Side-chain replacements in a minibinder against signal peptidase I

The surface this binder covered on Flavobacterium signal peptidase I was mostly loops and short stretches of strand, with exposed aromatic and aliphatic side chains among charged ones. The binder had 63 residues, and each mutant was made from the best design so far, called the parent. All structures and binding effects here were computed, not measured, and may be mistaken.

Target sequence (possibly one domain of the protein): MNSKKITPFIIALLAITNLSCQKEVKAFKNSSIANEPTLKLNSTVFISESKVPVQNDFISYNYESEIFGKETRIHRLVAKENDVLEIKNGIVYVNKKDIDQGKNFVHFYKLPKYHYLDIKQKENIIDQFYAVPVGKDSVNALLPDLVAEKYNLKSKRQIKKQGIADIYIKKLYHKDWNEDNFGPLTIPKGKIFIIGDNRHNSEDSRYIGLIDFTQIIGTVVENQ

Starting binder: MSDERTREFRQLKVGDDSFAFTIVRTGSRVRVVGLDPERYAEAIAEDLDIDPDEIELIEVRQG

1. R61P replaced a loop arginine that formed a salt bridge with target Glu179, hydrogen-bonded to Tyr207 and lay against Asn201, Ser202 and Glu203. On a quick pass, it seemed to hurt predicted binding badly. The mutant could not be placed reliably on the target, so no new contacts explained the loss. This version of the binder may have depended on the arginine's grip, and Arg61 stayed.

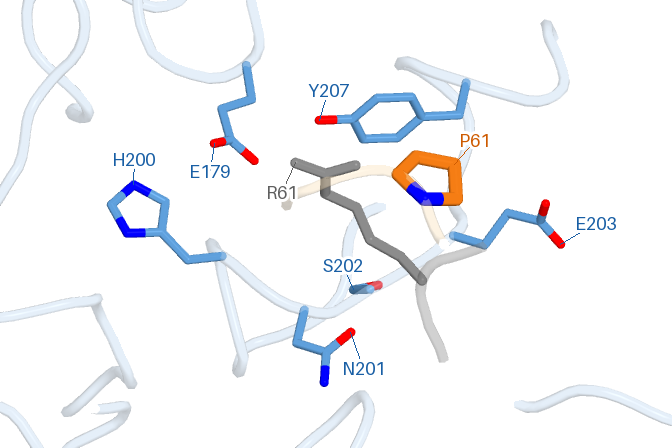
R61P, with the mutant laid onto the parent's pose, showing the old side chain in gray, the new one in orange and target residues including Glu179, Glu203 and Tyr207 in blue. In every panel, a dashed line is a polar contact in that particular model; a bond that most other predictions lack is treated as absent in the text.

2. R39S shortened a helix residue that rested on target Pro133. The computed verdict was neutral for binding. The serine only grazed target Val132, which suggested that the arginine's contact had been worth little. The parent was kept.

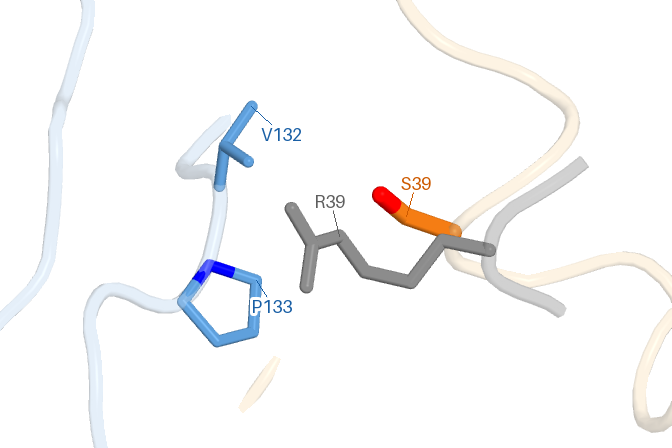
R39S beside target Val132 and Pro133.

3. D17F replaced a strand 2 aspartate that paired with target Lys113 and touched Pro133. This mutant was predicted to bind more tightly and became the parent. The ring lay against target Lys113, Ala131, Pro133 and Val139, while binder Asp16 took over the salt bridge and binder Ser18 reached target Asp127. The gain may have come from that local rearrangement as much as from the ring.

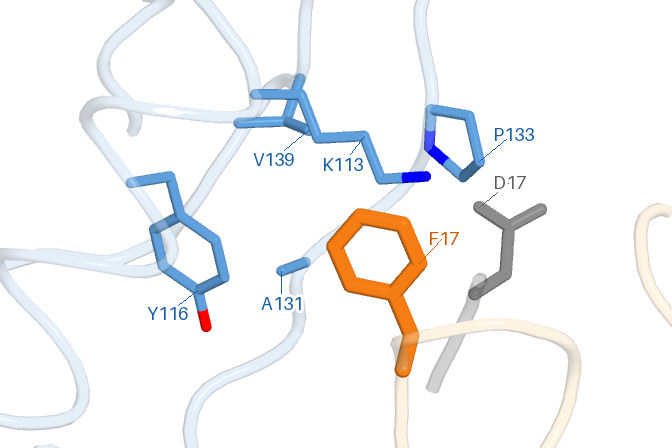
D17F among target Lys113, Tyr116, Ala131, Pro133 and Val139.

4. R61Y put an aromatic ring in place of the arginine that spanned target Glu179, Asn201 to Glu203, and Tyr207. Relative to the parent, it seemed to leave modelled complex formation unaffected. Tyrosine covered the same patch, added target His200 and hydrogen-bonded to Glu179, so a positive charge was apparently dispensable here. It was not carried forward.

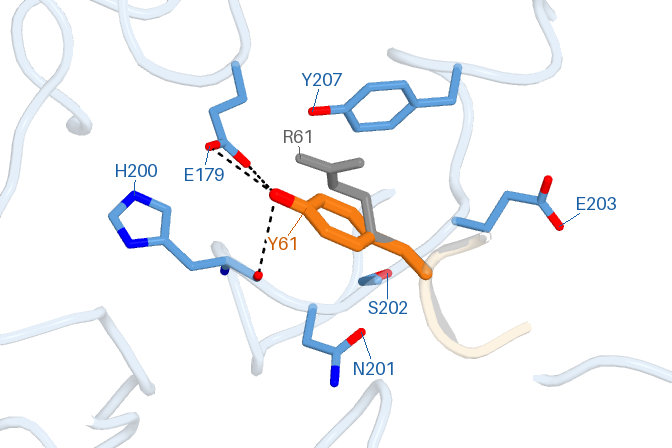
R61Y with target Glu179, His200 to Glu203, and Tyr207.

5. R5E reversed the charge of a strand 1 residue that hydrogen-bonded to the backbone of target Glu66 and Ile67 and leaned on Ile67 and Phe68. Honestly, the prediction looked like a step backward, and Arg5 stayed. Glutamate hardly reached those two side chains, and binder Arg29 and Arg31 lost their salt bridges to target Glu66. A carboxylate cannot donate hydrogen bonds to backbone carbonyls, which probably loosened the hold on this loop.

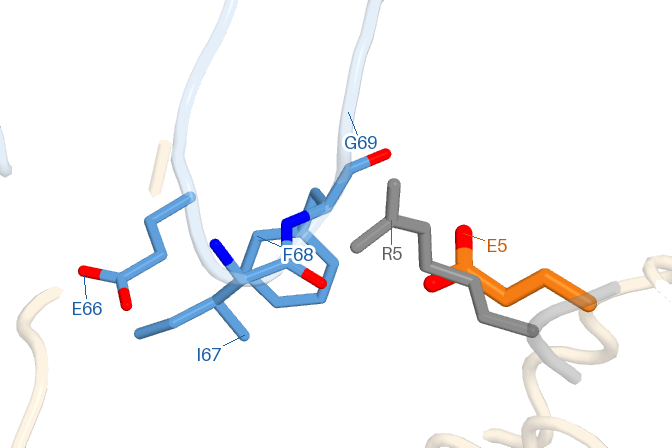
R5E next to target Glu66, Ile67, Phe68 and Gly69.

6. R61S put a small polar residue where arginine reached target Glu179, Asn201 to Glu203, and Tyr207. At a glance, it seemed to hurt predicted binding severely, and it was dropped. The serine touched target Tyr168 instead, and binder Leu35, Val60 and Gln62 lost contacts with target Phe108, Glu203 and Ile33, respectively. Serine probably offered too little packing surface to keep the loop seated.

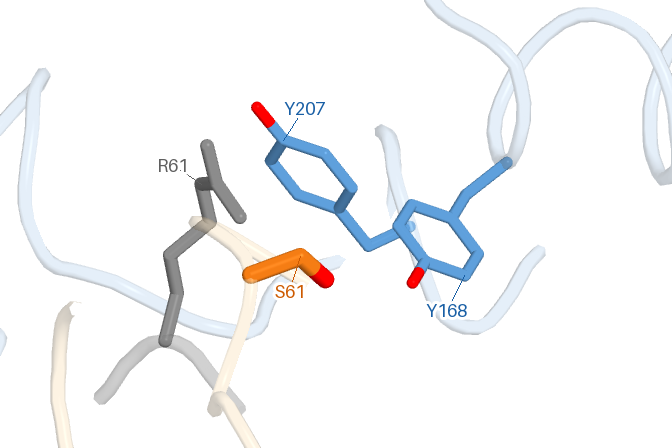
R61S near target Tyr168 and Tyr207, with the parent laid onto the new pose.

7. V24L+V33M enlarged two valines, on strands 2 and 3, that both touched target Phe68. The pair was predicted to destabilize binding, so the valines stayed. Binder Leu24 contacted target Ile67, and binder Met33 met both Ile67 and Phe68. Meanwhile, binder Arg5 came off target Phe68, and the salt bridges to target Glu66 disappeared. Extra bulk may have crowded the loop, though neither replacement could be blamed alone.

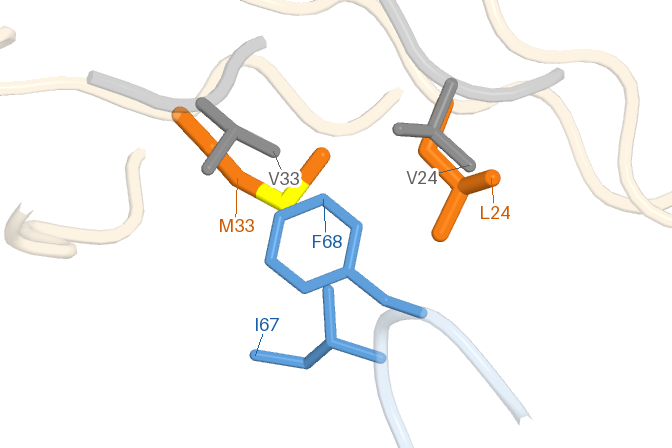
V24L+V33M against target Ile67 and Phe68.

8. F17Y added a hydroxyl to the ring lying on target Lys113, Ala131, Pro133 and Val139. The mutant was expected to bind just about like the parent, which was retained. Tyrosine kept those contacts and added target Val132, while binder Thr22 reached target Phe68. The site apparently had room for the hydroxyl but no particular use for it.

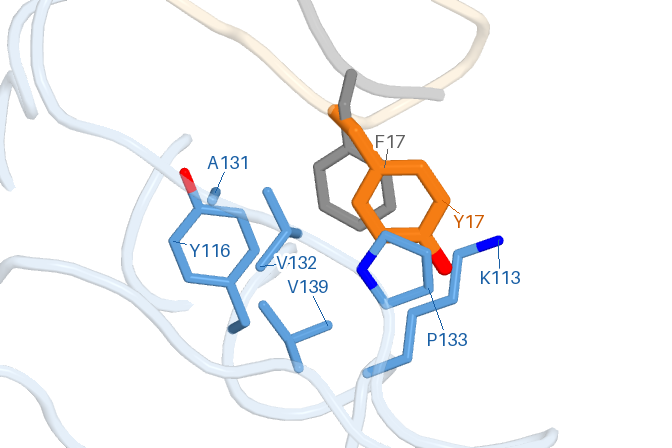
F17Y among target Lys113, Tyr116, Ala131 to Pro133, and Val139.

9. Q62R changed a loop glutamine that touched target Ile33, Ala34 and Asn201 and made backbone hydrogen bonds to Asn201 and Glu203. Compared with the parent, it seemed to disfavor the modelled complex and was discarded. The arginine turned toward target Phe68 and paired with Glu71, but also came close to target Arg73. Leaving the original site and approaching a like charge probably outweighed the new salt bridge.

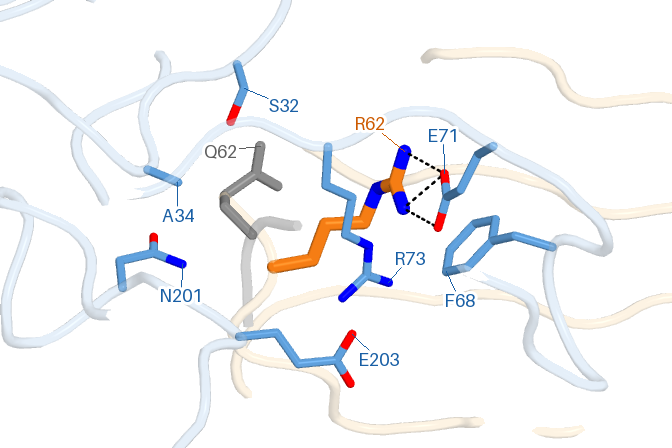
Q62R with target Ala34, Phe68, Glu71, Arg73, Asn201 and Glu203.

10. V60R replaced a strand 4 valine that sat against target Glu203. This one looked like an improvement in predicted binding and became the parent. Arginine formed a salt bridge with that glutamate and reached target Ile67, plausibly because a long cationic side chain suited an acidic neighbor better than valine did. Binder Arg5, Arg7 and Phe9 also gained contacts, although binder Gln62 lost some packing.

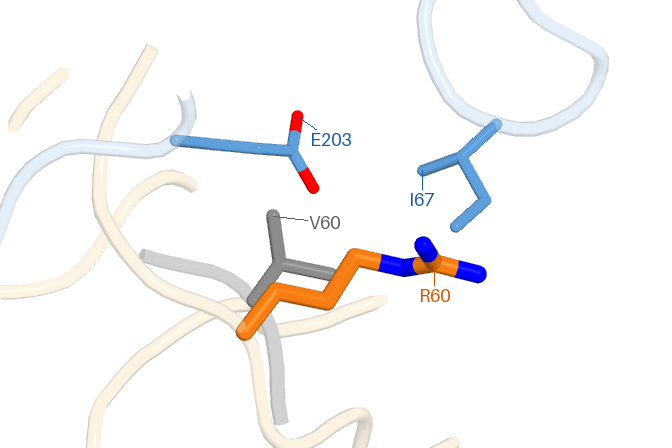
V60R with target Ile67 and Glu203.

11. R60V+G63L removed the arginine contacting target Glu203 and Ile67 and enlarged the terminal glycine, whose backbone hydrogen-bonded to target Ser32. The quick read was a large loss of predicted binding, and neither replacement was kept. The salt bridge was gone, the leucine lay on target Phe68, Arg73 and Glu203, and binder Phe9 left target Ile33 and Leu41. Undoing the previous gain presumably explained part of the drop, and a repositioned tail may have added to it.

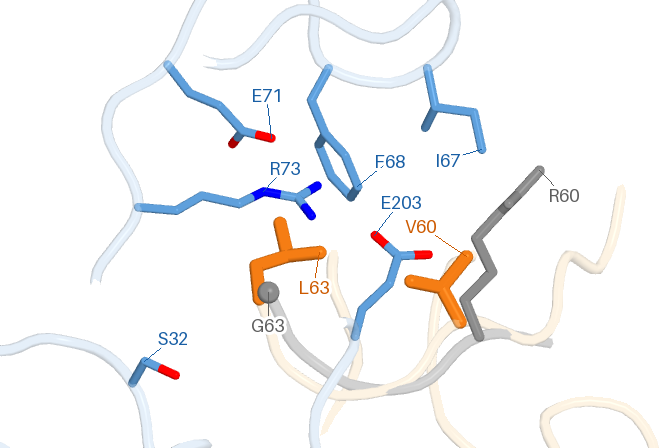
R60V+G63L with target Ser32, Ile67, Phe68, Arg73 and Glu203.

12. F19Y added a hydroxyl to a strand 2 ring resting on target Tyr130. The computed verdict was destabilizing for binding, so Phe19 stayed. The new ring still met Tyr130, while binder Phe9 lost target Ile33 and Leu41, and binder Gln62 regained target Ala34 and Asn201. The local contacts did not explain the result.

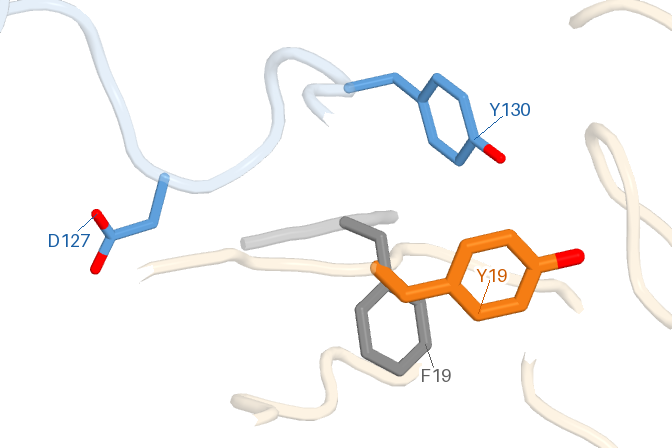
F19Y beside target Asp127 and Tyr130.

13. F17S+R61P removed both the ring on the target patch around Lys113 and Pro133 and the arginine bridging to target Glu179. The double mutant was predicted to bind more tightly and became the parent. Serine touched only target Val132, but nearby binder Ala20 gained a backbone-to-backbone hydrogen bond with target Phe129, and binder Phe19 reached Val132. Proline still packed against target Asn201 to Glu203 and Tyr207. Strand 2 may have settled closer to the target, although this mutant alone could not divide the credit.

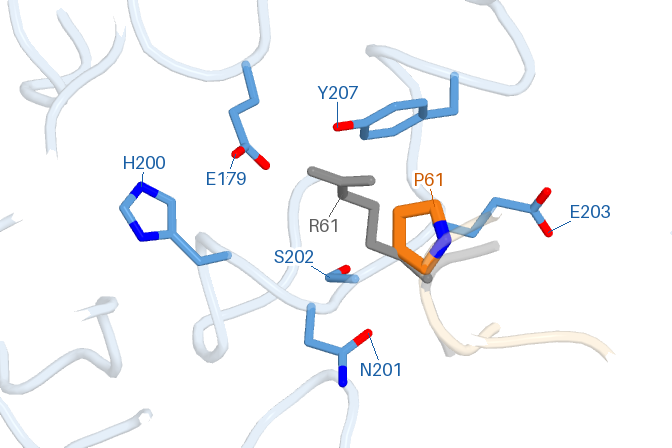
R61P with target Glu179, His200 to Glu203, and Tyr207.

14. P61R restored arginine where proline lay on target Asn201 to Glu203 and Tyr207. Relative to the parent, predicted complex formation seemed unchanged, so Pro61 stayed. The salt bridge to target Glu179 returned, but binder Glu59 and Arg60 lost hydrogen bonds to target Tyr168 and Tyr207. This pointed to F17S as the source of the preceding gain. Proline's cost in the starting binder apparently depended on the surrounding sequence.

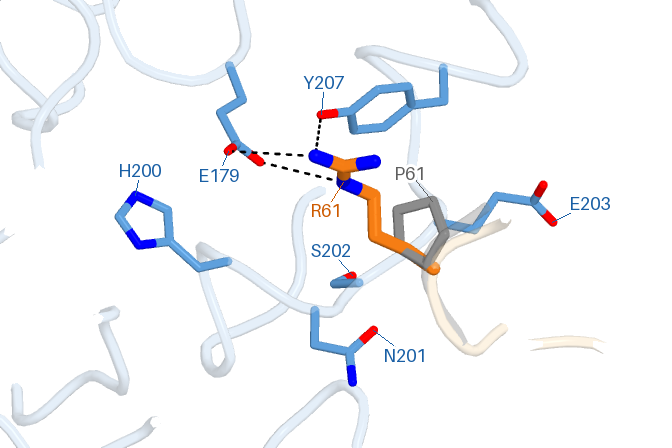
P61R with target Glu179, His200 to Glu203, and Tyr207.

15. R5K+R39K swapped two arginines for lysines, one holding the target loop from Glu66 to Gly69 and the other touching target Val132. Frankly, the prediction looked like a big step backward, and the parent stood. The binder adopted a different pose, with its Lys5 contacting only target Phe68 and its Lys39 finding no lasting partner. The earlier tolerance of R39S made R5K the likelier cause, perhaps because lysine could not reproduce arginine's spread of hydrogen bonds, but it was not tested alone.

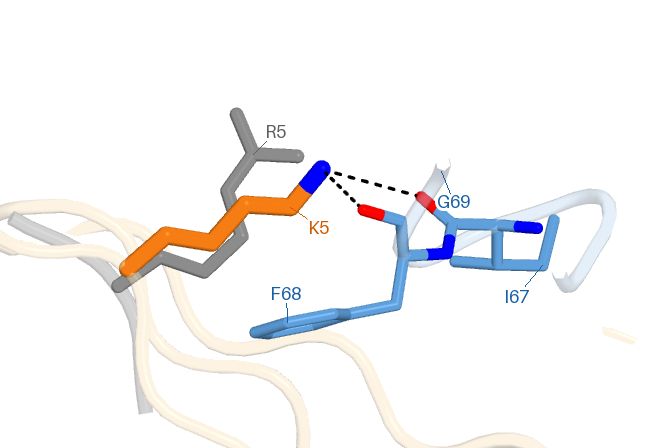
R5K near target Ile67, Phe68 and Gly69, with the parent laid onto the new pose.

The best design was mutant 13, carrying D17S+V60R+R61P relative to the start. It was predicted to bind far better than the starting binder, with a confidently modelled interface.

Final binder: MSDERTREFRQLKVGDSSFAFTIVRTGSRVRVVGLDPERYAEAIAEDLDIDPDEIELIERPQG

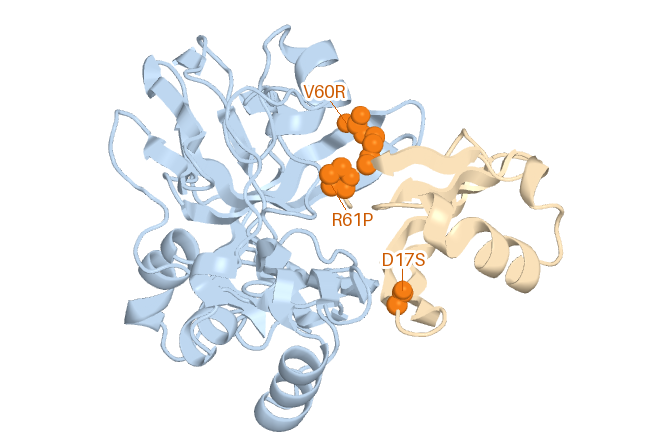
The whole final complex, with the target in pale blue, the binder in pale orange and the side chains that differ from the start as orange spheres.

The predictions favored a binder that held the target's Ile67 and Phe68 loop with arginine at position 5 and compact valines at 24 and 33, supported by binder Arg29 and Arg31 pairing with target Glu66. Along the target stretch from Phe129 to Pro133, they favored phenylalanine at binder position 19 and serine at 17, where aromatic rings came second and aspartate last.

Near target Asn201 to Tyr207, the preferred binder tail had arginine at 60, glutamine at 62 and probably glycine at 63. Position 61 seemed to need packing more than charge: arginine or tyrosine served, proline did so only in the later background, and serine fared badly. The changes to avoid, on these predictions, were replacing Arg5, enlarging both valines together, adding a hydroxyl to Phe19 and putting arginine at 62.